The target is an AMP-binding enzyme C-terminal domain-containing protein from Ralstonia solanacearum.

Target sequence: MQAVLEQHPEVAQATVIAREDQPGNRQLVGYVVAAEHTQPEPAALRRYLAEHLPDYMVPAAVVMLDALPLTPNGKIDRKALCLLYTSPSPRD

Starting minibinder: SGRMAAERFMDLLLQLMATDSEREMRRIRRELHRVRASFERLGMPPAAAFVAANIRVLFNDPD

Here is the predicted structure of the unmutated complex.
Amino acid sequence: MQAVLEQHPEVAQATVIAREDQPGNRQLVGYVVAAEHTQPEPAALRRYLAEHLPDYMVPAAVVMLDALPLTPNGKIDRKALCLLYTSPSPRD
Amino acid sequence: SGRMAAERFMDLLLQLMATDSEREMRRIRRELHRVRASFERLGMPPAAAFVAANIRVLFNDPD
Repeated sequence: MQAVLEQHPEVAQATVIAREDQPGNRQLVGYVVAAEHTQPEPAALRRYLAEHLPDYMVPAAVVMLDALPLTPNGKIDRKALCLLYTSPSPRD
Repeated sequence: SGRMAAERFMDLLLQLMATDSEREMRRIRRELHRVRASFERLGMPPAAAFVAANIRVLFNDPD
């Protein structure tokens, strides 16, 4: 059985990383590459995950990408993924 | 419990963000598979599959 997101007909690739913007406040961020000829919305993908996973495993945000960034070794560039998402912060 | 396994999952992902050591990365990969196994023992196959797929992508594993 493949990953829950990879079973979604509009998802070609997906992964998650964890962030801890404040000590003790950890969250998952999902990164998704859409299947050809599709434009799934991040909120819809999060709802899809919530239907299949416990709420504490559902990513807090889903970021749509054209491709997962890779290092020269062909591994996921985790630092690049981190830069592709900025936690929402109230201006004031 | 499932919440505890999920917290371990997140902790290991944070450790993975903090290291460039191949030795540490191999250790983290093994620990992530133990989290997958914990979800299997808890009767939570979708959570286990989610963990397994992330290991495969993050470590570029062929399976």

All structures and binding effects described here are predicted by computation, and none has been measured.

The first trial, F50I/N60L in the starting binder, is predicted to diminish binding. In helix 3, F50 rests against target V16, L53 and M57, whereas the smaller isoleucine exchanges target V16 for V4. Loop residue L60 reaches target K75, but binder F9 also loses target V16. Poorer coverage of that hydrophobic side chain may be the cost. The starting design remains the baseline, which changes only when a trial improves on it.

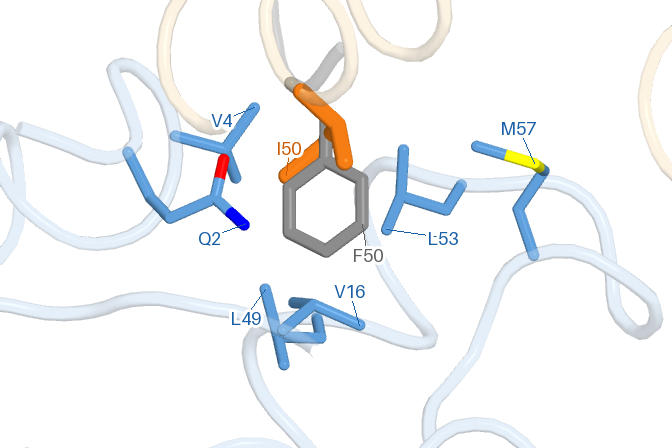
F50I near target V4, V16, L53 and M57, with the old side chain gray, the new one orange and target residues blue. The close-ups each come from a single predicted structure, whose polar contacts are dashed; the description keeps to bonds found in a majority of the models.

F9Y/L14D, in helix 1, leaves predicted binding about the same. Tyrosine keeps target L28 and M57 but loses V16. Aspartate gives up leucine's packing against target A18, R19 and E20, retaining R26 and placing its negative charge near that of target E20. These contacts look poorer and do not explain the neutral result.

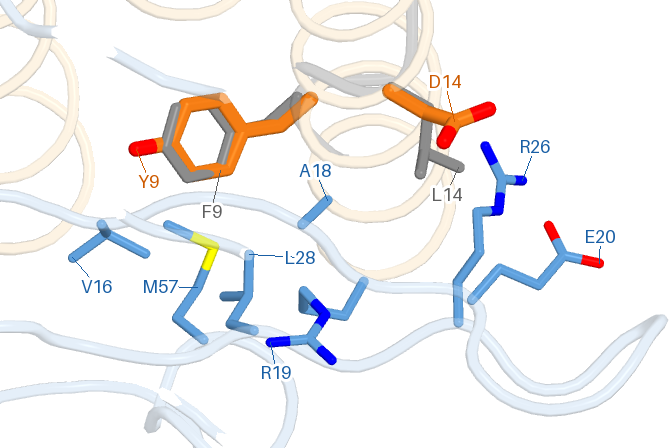
F9Y/L14D with target V16, A18, E20, R26, L28 and M57.

M17Y/F50M is predicted to diminish binding. In helix 1, Y17 retains target I17 and R78 and adds C82, while M50 keeps all of phenylalanine's partners. The contacts offer no clear cause, although a flexible methionine might fill the space less well than an aromatic ring.

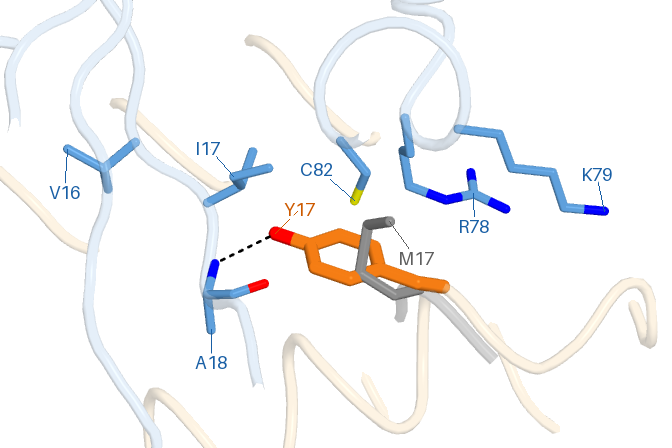
M17Y beside target I17, R78 and C82.

With R3H/N60Q, predicted binding is essentially unchanged. Histidine in helix 1 preserves both the packing and the backbone hydrogen bond with target Y56, and Q60 only grazes target L70, G74, K75 and I76.

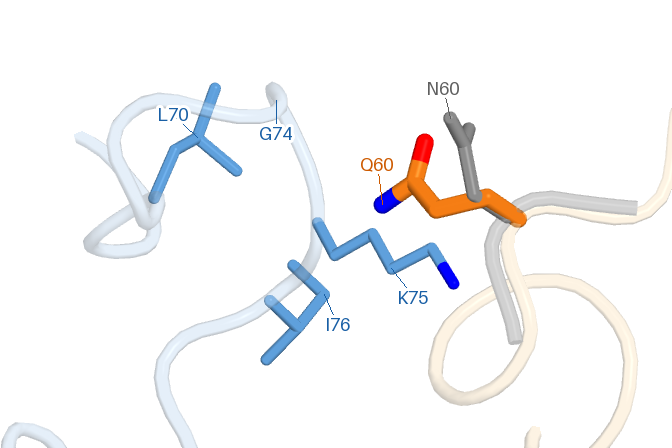
N60Q near target L70, G74, K75 and I76.

R3K/N60G makes no appreciable difference to predicted binding. Lysine maintains the same interactions with target Y56, and glycine removes only a glancing contact with target G74. Neither original side chain appears essential, and the baseline stays as it is.

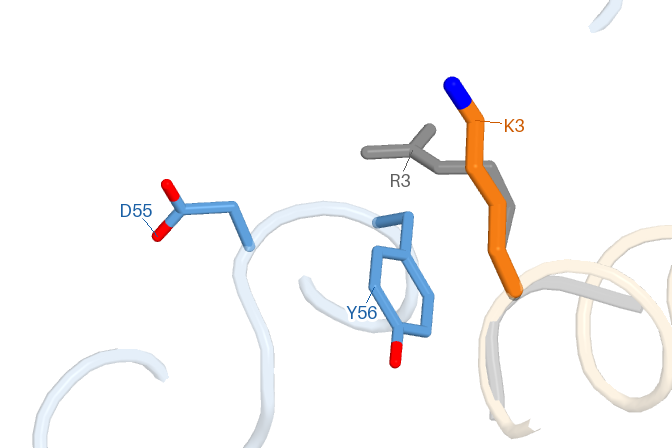
R3K beside target D55 and Y56.

L16Y/M25E/V51I is predicted to boost binding. In helix 2, M25 scarcely reaches target R78, but glutamate forms salt bridges with both K75 and R78 of the target. In helix 1, Y16 keeps the packing and backbone hydrogen bond with target R78, and in helix 3 the larger I51 settles against target M57. Charge pairing and fuller packing may both contribute, despite the loss of a salt bridge from binder D20 to target K79. All three substitutions enter the baseline.

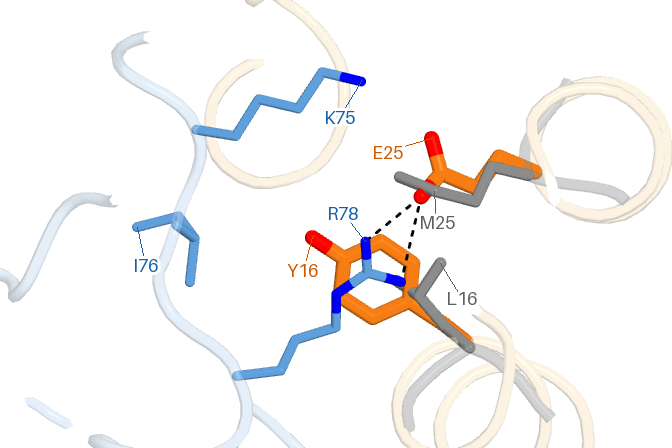
L16Y/M25E with target K75, I76 and R78.

For A6F/M17Q, the prediction is diminished binding. Phenylalanine in helix 1 adds target L28 to alanine's contacts with Y56 and M57, but binder F9 loses target L28 and M57, suggesting that the two rings compete for space. Q17 still meets target I17 and R78, though its polar amide may suit the isoleucine less well.

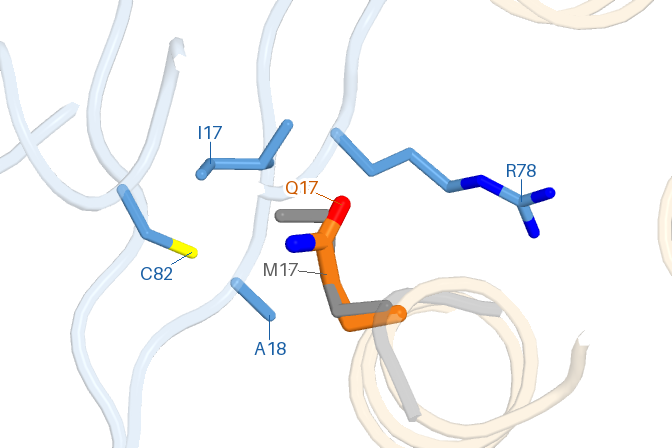
M17Q near target I17, A18 and R78.

E7Q/A53E is predicted to boost binding and is carried forward. In helix 3, A53 touches only target A3. Glutamate extends across target A3, V4 and L5 and hydrogen-bonds to the backbone of V4, L5 and E6. Backbone NH groups at the start of a helix are good partners for a carboxylate, which plausibly outweighs the nearby negative charge of target E6. In helix 1, Q7 merely loses a faint contact with target R26, though its contribution is not isolated.

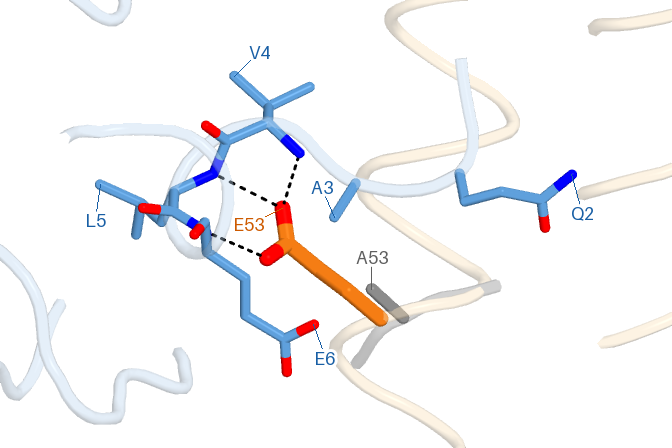
A53E alongside target A3, V4, L5 and E6.

The pair L14I/Y16P is predicted to diminish binding. I14 loses target R19, and P16 gives up both the packing and the backbone hydrogen bond with target R78. Binder T19 and E25 also lose their bonds to that arginine. Proline lacks an amide hydrogen and may distort the end of helix 1, which would account for the wider disturbance.

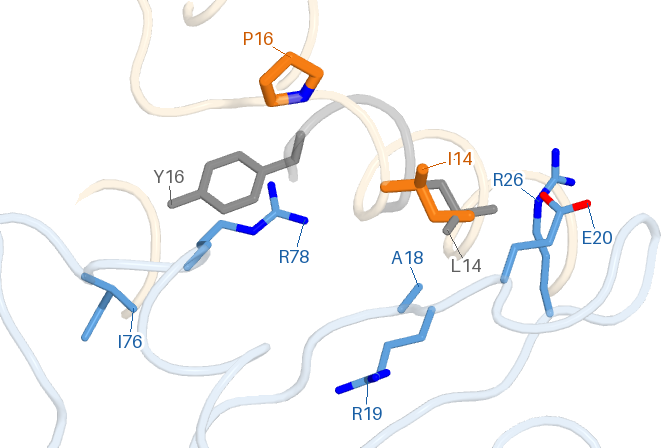
L14I/Y16P with target A18, R19, R26 and R78.

F9M/N54D/V57E is predicted to diminish binding sharply, and the binder can no longer be placed reliably. In the baseline, F9 covers target V16, L28 and M57. Along helix 3, N54 hydrogen-bonds to target T15 and the V16 backbone, while V57 lies against target T15 and I76. Burying two new carboxylates there could be costly, but this trial cannot separate the three substitutions.

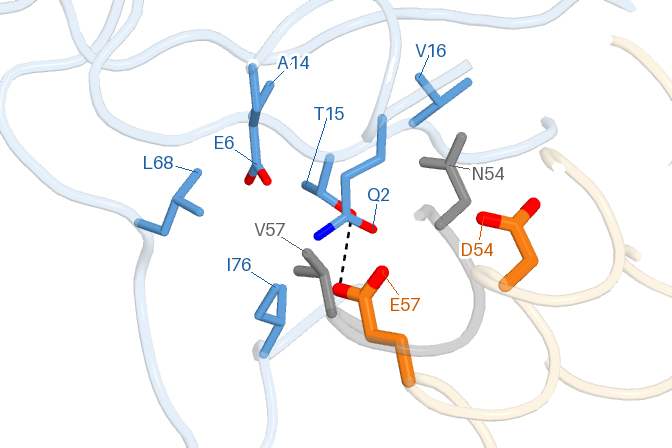
N54D/V57E near target T15, V16 and I76.

Predicted binding is diminished by E25I/F50W. Isoleucine cannot form the salt bridges to target K75 and R78. Tryptophan reaches target L49 but leaves M57, and binder A47 loses that methionine too. The larger ring may fit the hydrophobic patch poorly, although the lost charge could also matter.

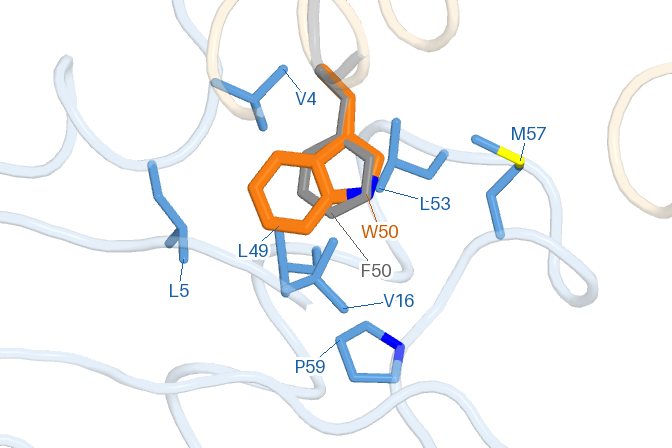
F50W among target V4, L5, V16, L49, L53 and M57.

G2F/L14D is predicted to diminish binding greatly, leaving no dependable model of the complex. In the baseline, G2 of helix 1 only brushes target Y56, and L14 lies against target A18, R19 and R26. Because L14D is tolerated alongside F9Y in the starting design, the cause may be the bulk at position 2, the combination or the changed baseline.

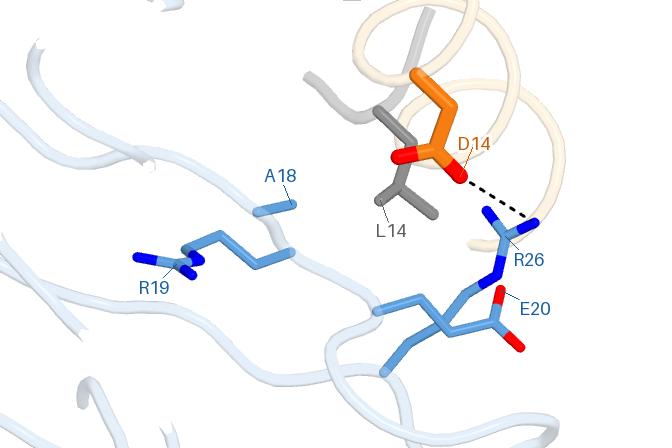
L14D beside target A18, R19, E20 and R26.

Y16L/P46A is predicted to diminish binding. Restoring leucine preserves the interactions with target R78. In helix 3, alanine loses proline's packing against target M1, while binder A49 and L58 lose target M1 and T15, respectively. Proline may help position this helix, though a benefit from tyrosine cannot be excluded.

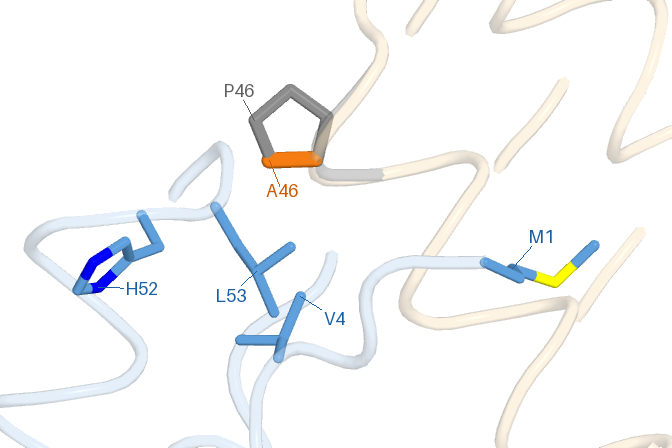
P46A near target M1, V4, H52 and L53.

With A49H/I51E/E53S, binding is predicted to diminish steeply, and no trustworthy bound arrangement emerges. The baseline suggests several causes in helix 3. Histidine may crowd target M1, Q2 and A3, glutamate puts a charge where I51 meets target M57, and serine may be too short to reproduce the hydrogen bonds from E53 to the target backbone.

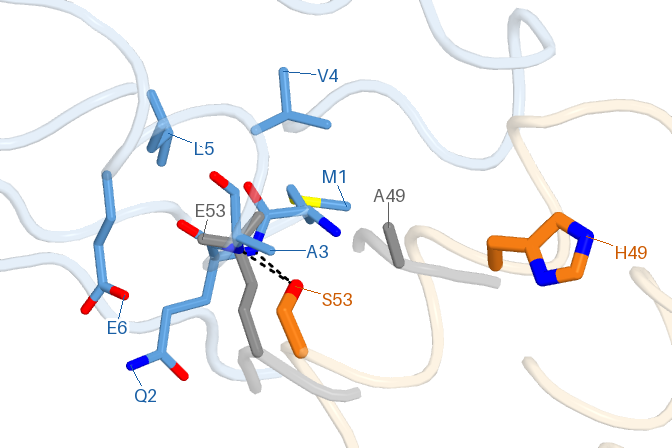
A49H/E53S alongside target M1 through E6.

R3H/F9L/L13I, all in helix 1, is predicted to diminish binding. I13 keeps target I17 and A18, but H3 now only skims target Y56. L9 loses target V16 and L28 and hardly reaches M57. Since R3H is tolerated in an earlier trial, lost packing at position 9 is a likelier cause, though isoleucine is also less favorable than leucine in a helix.

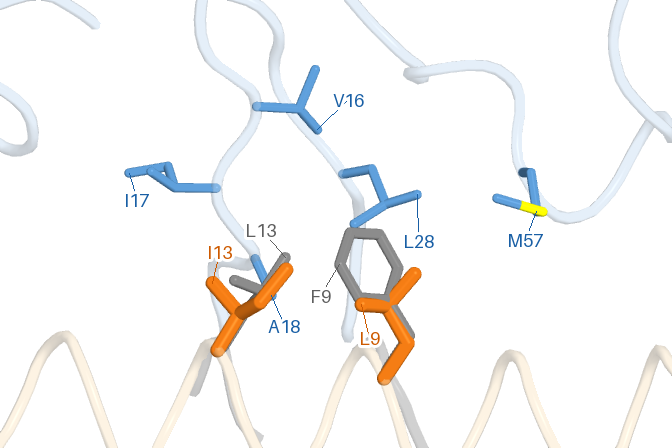
F9L/L13I with target V16, I17, A18, L28 and M57.

F9M/E25Q is predicted to boost binding and becomes part of the baseline. Unlike leucine, the unbranched M9 keeps target L28 and M57, though it too loses V16. Q25 surrenders the salt bridges to target K75 and R78, but binder loop residue D20 now pairs with that arginine. Binder M10 and N54 also gain packing against target A18 and V16, respectively. The benefit may come from these adjustments. Evidently E25 is dispensable here, and F9M alone is unlikely to explain the result of F9M/N54D/V57E.

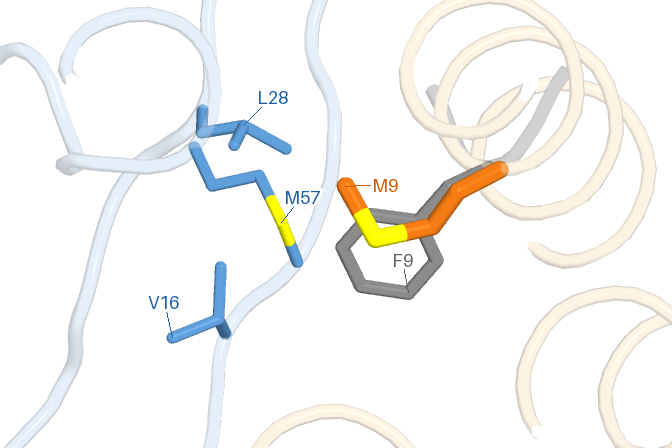
F9M beside target V16, L28 and M57.

L14G/I51A is predicted to diminish binding severely. Glycine loses target R19 and R26 and keeps only a trace of contact with A18, while alanine falls short of target M57. Binder M9 also comes away from target L28 and M57. Trimming both side chains probably loosens the interface, and glycine may destabilize helix 1.

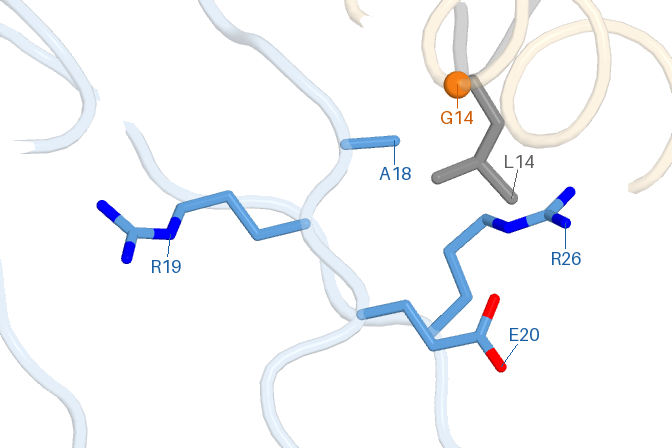
L14G near target A18, R19 and R26.

For M10D/N54V, the prediction is greatly diminished binding, with no reliable placement of the binder. In the baseline, M10 of helix 1 spans target A18, R26, Q27 and L28, a surface that a short, charged aspartate probably cannot cover. Valine lacks the amide with which N54 can hydrogen-bond to target T15 and the V16 backbone. Either loss could be responsible.

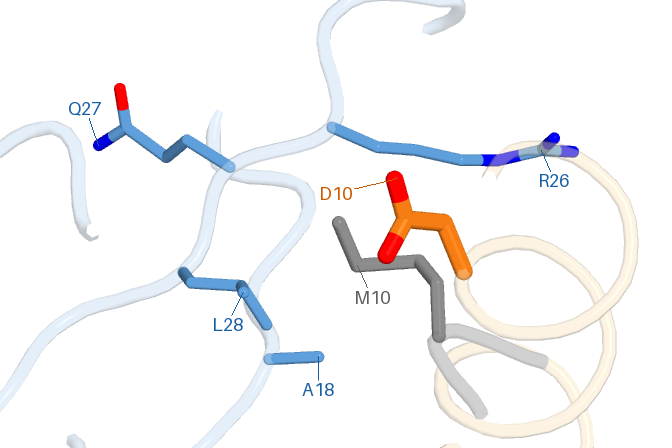
M10D among target A18, R26, Q27 and L28.

The best design carries E7Q/F9M/L16Y/M25Q/V51I/A53E relative to the start, a combination predicted to boost binding greatly, and its interface is modelled with confidence.

Final sequence: SGRMAAQRMMDLLLQYMATDSEREQRRIRRELHRVRASFERLGMPPAAAFIAENIRVLFNDPD

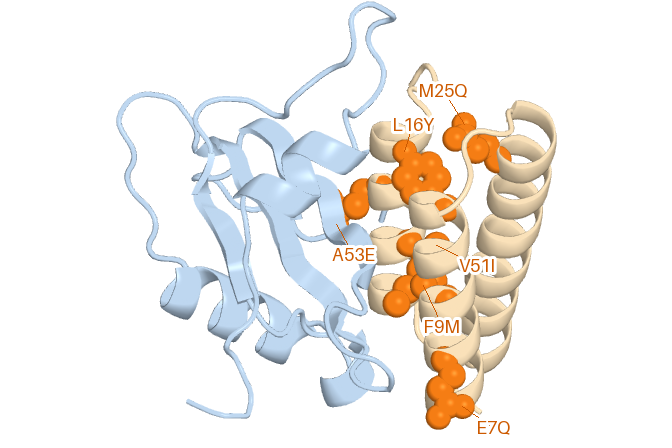
The final complex, with the target pale blue, the binder pale orange and the side chains that differ from the start as orange spheres.

Against this target, the predictions favor a closely fitted hydrophobic center covering its V16, A18, L28, L53 and M57. The binder supplies M9, M10, L13 and L14 from helix 1 and F50 and I51 from helix 3, with M17 alongside on target I17. Shape appears to matter, since every trial replacing F50 diminishes predicted binding, although each also changes another position.

Around that center, the predictions favor hydrogen bonds to the target backbone: a glutamate at binder position 53 for target V4 through E6, and an asparagine at 54 for target V16 and neighboring T15. They also favor keeping target R78 engaged, here through binder Y16, T19 and D20, and retaining binder P46 and a small A49 against target M1. Binder positions 3 and 60 appear more permissive. The changes they suggest avoiding are proline at binder position 16, bulky rings at 2 and 6, trimming 14 and 51 together, and negative charge at 10, 51, 54 or 57.